# A helical minibinder against FtsE

The starting design was a three-helix minibinder set against FtsE, a bacterial ATP-binding protein involved in cell division.

Target sequence: MIRFHNVTKHYGRTGMALEKVDLAFQQGEFAFITGRSGAGKTTLLKLLYAAEHPTHGDVLLEGRSVARLHPSSVPWLRRNMGIVVQDFRLLPRRSIFENVALPLEVCGVKRGELRPRVRQALARVGLEGMGKRRPGELSGGEQQRVAIARAIVNRPSILLADEPTGNLDHYLSSDIMDLLVGICRDQGATVLVATHDQDQVKRHDFREVHLRGGRIEFDRRSQHGPSGNVTALKQPGDEATHSSPPGTEAGDERDEPQGQRESPSEAQA

Starting design: EETFLEGFADAEEELAIFMGDEAVKYYKKDFKKLFKKFLKKAKKVDDDEDDEELEKEFRKAFYKLMRKFIKKKRR

The predicted pose of the binder on its target:
């Protein structure tokens, strides 16, 4: 699905942002891209949606090279991507409905199809019925949910999130990460999350690609799944054969929590 | 005229959202041409109802331009 082949990115006076990166992600994979500020996380994502081009090497999306894409073709490439950023980047004078509808309008979707698709996207992020409000009426967590709804409304095959919880408190950060995981599971999208929030990375047993100084320091696969694919989060038989959770009383978990299962809301809106 | 200027500011941010801040400069020429065309029309409009209609017309033209960018794949 995604391949970085010997990728180097050098910014003149800023220096080396990425150095000899070889990396691949499978279709439907959820992965964290971690590292300190300046480690190359944002640059890596920018190469995928062609906001930047590699100095050396190649970047492949669905078998197609994007490394040499002419800048005038970048919008053509990005029509099939969802991009979520730390600052939300909502249009403050437009309603929530209008913000979420934007990718559909730019792609020329007919007026009669806009409302059902926007409603479905809003329902997916837990904001059903809020289409008439404006961003200023929403909390930061709700605004990020709107940005996610906008990113997924056109059902992209790739969702790129650059510090999606960077402006949120810890509780809201957990909610947003759970939402992104659910999108990967429910829509089969390949989801890459650039974050420095180790608590969120530890909360989820997904692949972690750690950057340091523009190089891959480590690439750690999920311990519970064969590839870190969300559809492989639960191995067959594990729950049945290992139903003795920690805690002899199991008092805090006296019911096996079913909230970790794919909820029925994932089925459809 | 004021309604048009607000609509123009929204269109600039929409462009940045879709193109990325770094790529916007490549399309700036076409966007400036569209803006100059509608700014000329806006200077001729003094009626409130015509100003709102001009903003709607601008938004239609802007989305048409955006669709052109998305549809066009350079060789």
């Amino acid at each position: 699905m995604i391949r970085f082949h010997n990728v180097t990115k050098h910014y003149g006076r800023t220096g080396m942002a990425l150095e000899k990166v070889d990396l691949a992600f499978q279709q439907g994979e959820f992965a964290f891209i971690t590292g300190r500020s300046g480690a190359g996380k944002t640059t890596l994502l920018k190469l995928l949606y062609a906001a930047e081009h590699p100095t050396h090497g190649d970047v492949l999306l669905e078998g197609r090279s994007v490394a040499r894409l002419h800048p005038s073709s970048v919008p053509w490439l990005r029509r099939n991507m969802g991009i979520v950023v730390q600052d939300f980047r909502l249009l403050p004078r437009r309603s929530i409905f209008e913000n979420v509808a934007l990718p559909l309008e730019v792609c020329g979707v007919k007026r009669g199809e806009l409302r059902p698709r926007v409603r479905q996207a809003l329902a997916r992020v837990g904001l059903e019925g809020m289409g008439k409000r404006r961003p200023g009426e929403l909390s930061g967590g709700e605004q990020q949910r709107v940005a996610i709804a906008r990113a997924i409304v056109n059902r992209p095959s790739i969702l790129l999130a650059d510090e999606p919880t960077g402006n949120l408190d810890h509780y809201l950060s957990s909610d947003i990460m759970d939402l992104l995981v659910g999108i990967c599971r429910d829509q089969g999208a390949t989801v890459l999350v650039a974050t420095h929030d180790q608590d969120q990375v530890k909360r989820h047993d997904f692949r972690e690609v750690h950057l340091r100084g523009g190089r891959i320091e480590f690439d750690r696969r999920s311990q519970h799944g064969p590839s870190g694919n969300v559809t492989a989060l639960k191995q067959p038989g594990d729950e049945a054969t290992h139903s003795s959770p920690p805690g002899t009383e199991a008092g805090d978990e006296r019911d096996e929590p079913q909230g970790q299962r794919e909820s029925p809301s994932e089925a459809q809106a | 005229e004021e309604t048009f200027l607000e609509g123009f500011a929204d269109a600039e941010e929409e462009l940045a959202i879709f193109m990325g801040d770094e790529a916007v400069k490549y399309y700036k020429k076409d966007f400036k041409k569209l803006f100059k065309k509608f700014l000329k029309k806006a200077k001729k409009v003094d009626d409130d109802e015509d100003d709102e209609e001009l903003e709607k017309e601008f938004r239609k033209a802007f989305y048409k331009l955006m669709r052109k960018f998305i549809k066009k794949k350079r060789r």

Its first helix presented acidic side chains to the target's Arg89, Arg93 and Arg94. The second lay near target Pro71 and Ser72, while the third covered a largely hydrophobic patch around target Leu102 and Val106. All structures and binding outcomes here were computed, not measured.

## The arginine-rich loop and the hydrophobic patch

The first mutant put arginine in place of Glu6, glutamine in place of Asp10 and Arg59, and leucine in place of Glu13. All four original residues had touched the target's Arg89–Arg94 loop. The combination was a predicted downgrade to binding. No reliable pose emerged, perhaps because three negative charges had been removed opposite arginines.

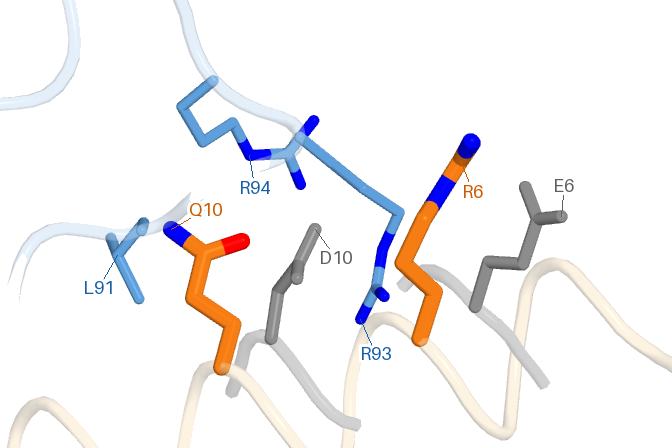
Arginine at 6 and glutamine at 10 are overlaid on the earlier pose near target Arg93 and Arg94, with old side chains gray, new ones orange and target residues blue. The close-ups each come from a single predicted structure, whose polar contacts are dashed; the text goes by what most predictions agree on, which may be fewer bonds.

Next came lysine in place of Tyr63, which had rested against target Leu102, Glu105 and Val106. With this change, modelled binding weakened. The complex could not be placed with confidence, suggesting that a charged chain was a poor substitute for the ring.

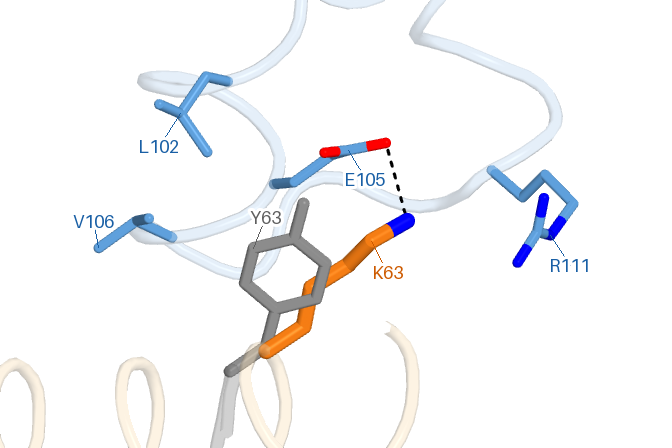
Lysine replaces Tyr63 near target Leu102, Glu105 and Val106.

Another mutant had threonine in place of Glu14, methionine in place of Ile17 and proline in place of Arg74. Glu14 had touched target Leu91 and Leu102; Ile17, target Arg78, Arg89, Leu91 and Arg150; and Arg74, target His70, Ser72 and Ser73. Predicted engagement was greatly enhanced, making this the best design so far. Thr14 stayed against target Leu102, Met17 kept most of isoleucine's contacts, and Pro74 met target Leu69, Ser73 and Trp76. Removing charge beside hydrophobic surfaces may have helped, though no change was isolated.

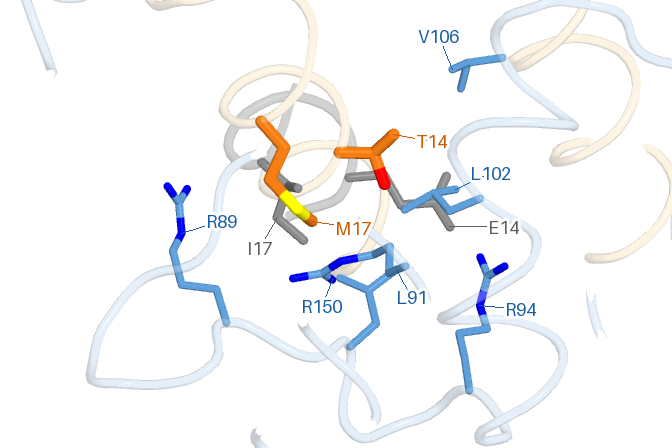
Methionine at 17 and threonine at 14 appear with target Leu91, Leu102 and Arg150.

Building on that design, a mutant introduced glutamate in place of Met17, leucine in place of Met19, phenylalanine in place of Ile70 and arginine in place of Pro74. The outgoing residues had lain against target Leu91, Pro75, Val106 and Trp76, among others. These changes badly hurt predicted binding. With no dependable pose, added charge or bulk at nonpolar contacts remained only a possible cause.

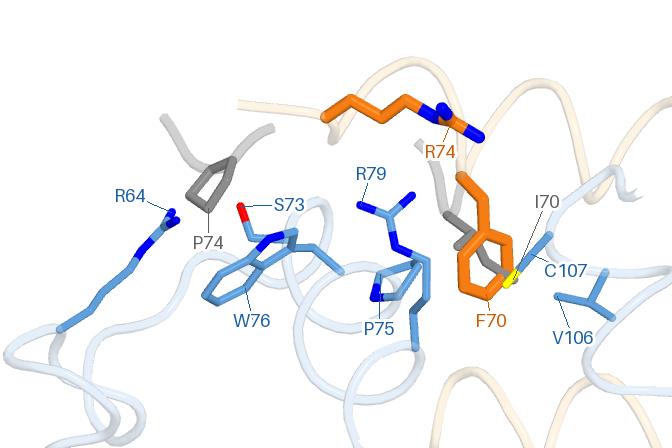
Phenylalanine at 70 and arginine at 74 are shown by target Pro75, Trp76 and Val106.

The next placed glutamate at Asp10 and Ala16, tryptophan at Arg59 and methionine at Ile70. Asp10 had paired with target Arg93 and Arg94, and Ala16's backbone with target Arg78. Arg59 had bridged to target Glu98 but sat near target Arg94, while Ile70 touched target Pro75 and Val106. The set was a predicted upgrade and became the best design so far. Glu10 reached target Pro92 and Arg93's backbone, Glu16 formed a salt bridge with target Arg89, and Met70 added a backbone hydrogen bond to target Arg79. Trp59 lay against target Arg94, plausibly relieving charge repulsion.

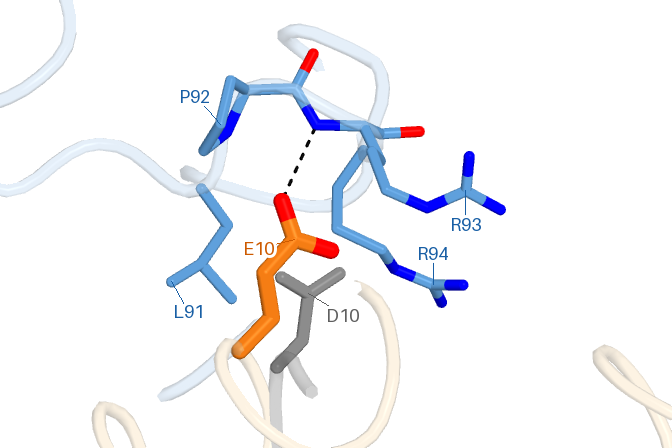
Glutamate replaces Asp10 beside target Leu91, Pro92, Arg93 and Arg94.

## Around target Pro71, Pro75 and Arg89

Alanine in place of Glu6 came with glutamine in place of Met19 and leucine in place of Tyr26. The originals had contacted, respectively, target Arg93, Pro75, and His70 with Pro71. Once these were applied, computed binding weakened. Ala6 could not keep the salt bridge, Gln19 set a polar group against the proline, and Leu26 traded target His70 for Ser72. Any of these might have contributed.

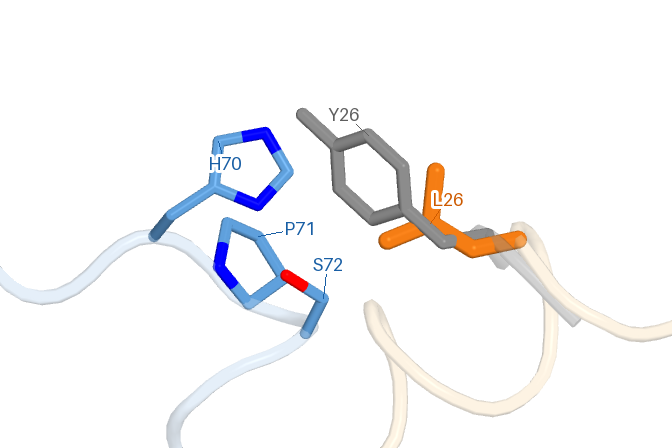
Leucine replaces Tyr26 near target His70, Pro71 and Ser72.

Another mutant carried glutamine in place of Glu13, alanine in place of Glu22, serine in place of Asp47 and leucine in place of Lys72. Glu13 had formed a salt bridge with target Arg89 and Glu22 a hydrogen bond with target His53; the other two made little or no contact. Predicted engagement was preserved, and the changes were not kept. Gln13 bonded to target Arg89's backbone, possibly compensating, while Ala22 still touched target Pro71.

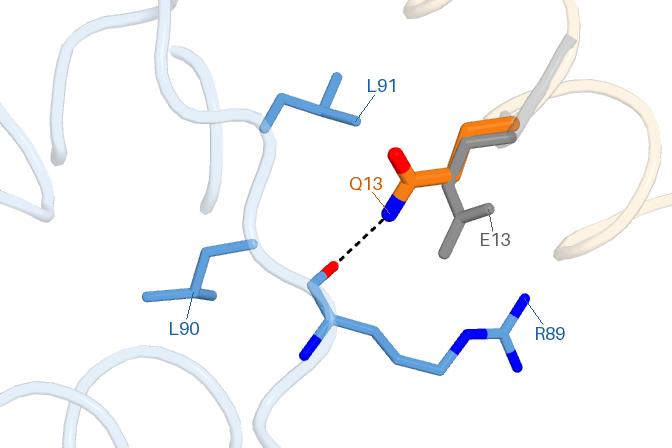
Glutamine replaces Glu13 beside target Arg89 and Leu91.

Phenylalanine in place of Met19, glutamine in place of Gly20 and tyrosine in place of Met70 followed. Both methionines had touched target Pro75, and the glycine had grazed target Arg78. The changes hurt modelled binding severely. Gln20 reached target Ala51 and Tyr70 reached target Cys107, but Tyr63 left target Val106. The extra bulk may have disturbed the fit.

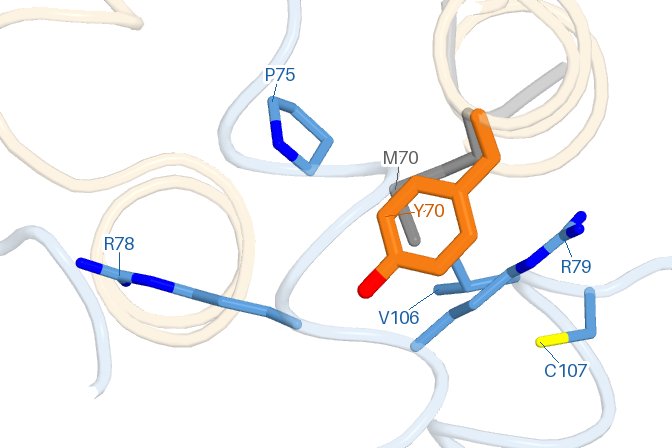
Tyrosine replaces Met70 among target Pro75, Arg79, Val106 and Cys107.

Arginine then replaced Thr14, Lys71 and Pro74, with tryptophan in place of Lys73. Thr14 and Lys71 had only brushed the target, while Lys73 and Pro74 rested on target Trp76. This was a large predicted downgrade. No trustworthy pose remained to explain it, though large side chains may have crowded the interface.

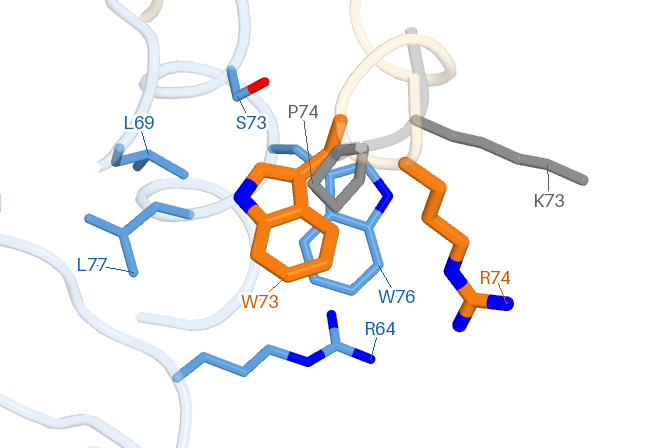
Tryptophan at 73 and arginine at 74 appear near target Arg64, Ser73 and Trp76.

Glutamine in place of Glu13, the partner of target Arg89 and Leu91, was also tried alone. Predicted binding persisted about unchanged, so glutamate stayed. Gln13 again bonded to that arginine's backbone and touched the leucine. Glu16 also lost its salt bridge, suggesting that charge pairing with target Arg89 was dispensable.

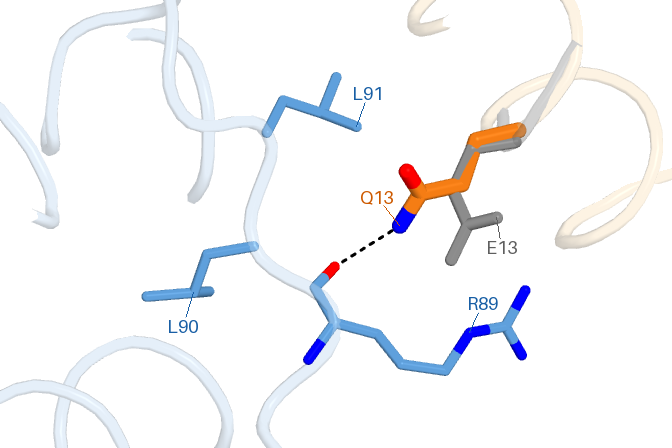
The lone glutamine change at 13 is shown with target Arg89, Leu90 and Leu91.

A further mutant had aspartate in place of Glu13, isoleucine in place of Glu16 and glutamate in place of Trp59. The glutamates had paired with target Arg89, and the tryptophan had lain on target Arg94. Computed engagement was heavily impaired. The binder shifted, and all three new residues barely reached the target, so side-chain reach may have mattered more than charge.

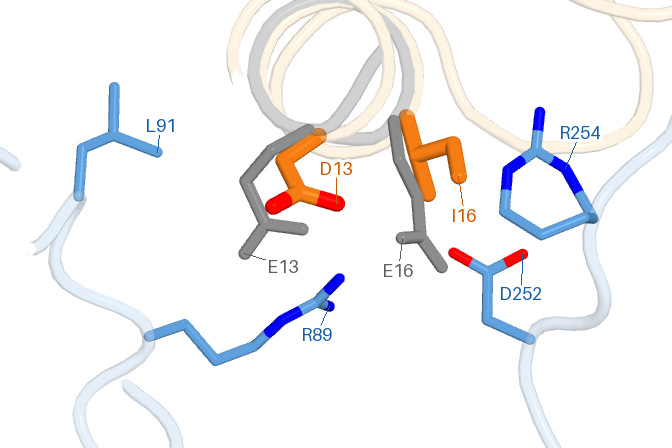
Isoleucine at 16 and aspartate at 13 appear near target Arg89 and Leu91, with the earlier binder overlaid on the new pose.

## Target Val106 and the interface edges

Next came phenylalanine in place of Glu16, glutamate in place of Arg67, isoleucine in place of Met70 and serine in place of Pro74. The originals had engaged target Arg89, Glu105, Val106 and Trp76, respectively. The changes hurt predicted binding. Both salt bridges disappeared, Ile70 still touched target Val106, and Ser74 bonded to target Ser73 instead of resting on the tryptophan. Reversing the charge near target Glu105 was a plausible cost.

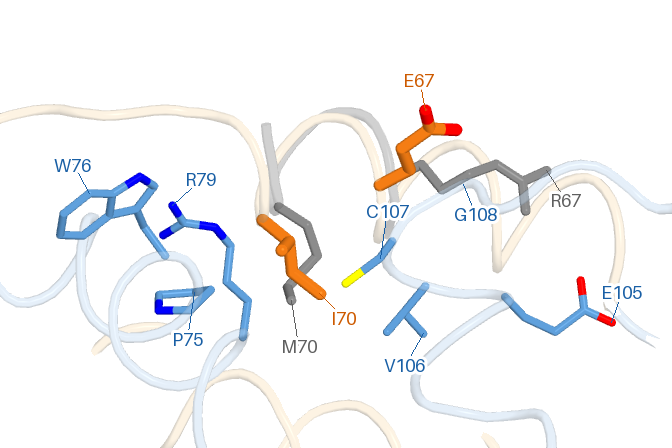
Isoleucine at 70 and glutamate at 67 are shown with target Pro75, Glu105 and Val106.

Valine in place of Glu10 was combined with aspartate in place of Met70 and leucine in place of Lys72. Glu10 had touched target Leu91 through Arg93, Met70 had lain on target Pro75 and Val106, and Lys72 had skimmed target Trp76. The result was a steep predicted downgrade, without a credible pose. Leu72 had been tolerated earlier, pointing to the acid lost at 10 or the one introduced against nonpolar surface at 70.

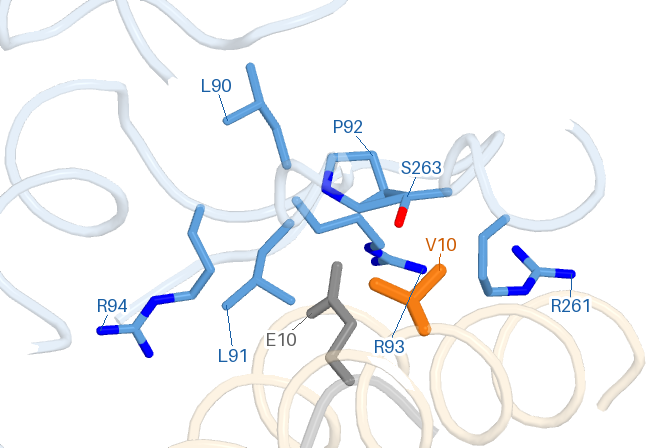
Valine replaces Glu10 near target Leu91, Pro92 and Arg93.

Proline was tried in place of Asp21, which by then had no stable target contact. With it, modelled binding strengthened, and the change was kept. Pro21 touched target Ala51, Glu10 regained a salt bridge to target Arg93, and Phe18's backbone bonded to target Arg78, although Glu16 lost its bonds. Proline may have steadied the start of the second helix.

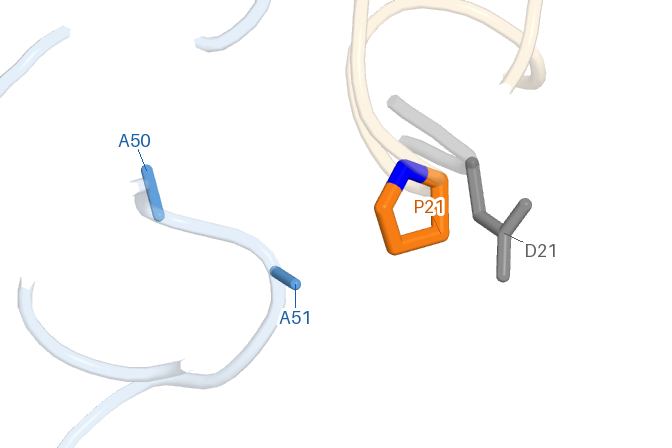
Proline replaces Asp21 beside target Ala50 and Ala51.

## The whole interface

The proline mutant was the best design overall, with a confidently modelled interface and far better predicted binding than the start. It carried Glu10, Thr14, Glu16, Met17, Pro21, Trp59, Met70 and Pro74.

Final design: EETFLEGFAEAEETLEMFMGPEAVKYYKKDFKKLFKKFLKKAKKVDDDEDDEELEKEFWKAFYKLMRKFMKKKPR

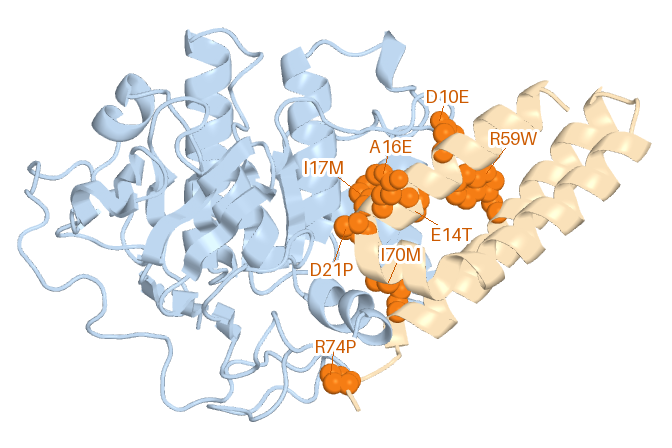
The final complex shows the target in pale blue, the binder in pale orange and side chains that differ from the start as orange spheres.

The predictions favored acids at binder positions 6 and 10 facing target Arg93, glutamate or glutamine at 13, and tryptophan at 59 against target Arg94. Around target Pro75, Leu102 and Val106, they favored nonpolar packing from Phe18, Met19, Tyr63 and Met70, with Arg67 pairing with target Glu105. Met17 and prolines at 21 and 74 completed the preferred surface.

The models argued against lysine at 63 and, less certainly, against aromatic or acidic residues at 70, a short acid at 13, or added positive charge facing the target's arginines. Only the changes at 13 (to glutamine), 21 and 63 were tested alone, so the other preferences remained inferences from combinations.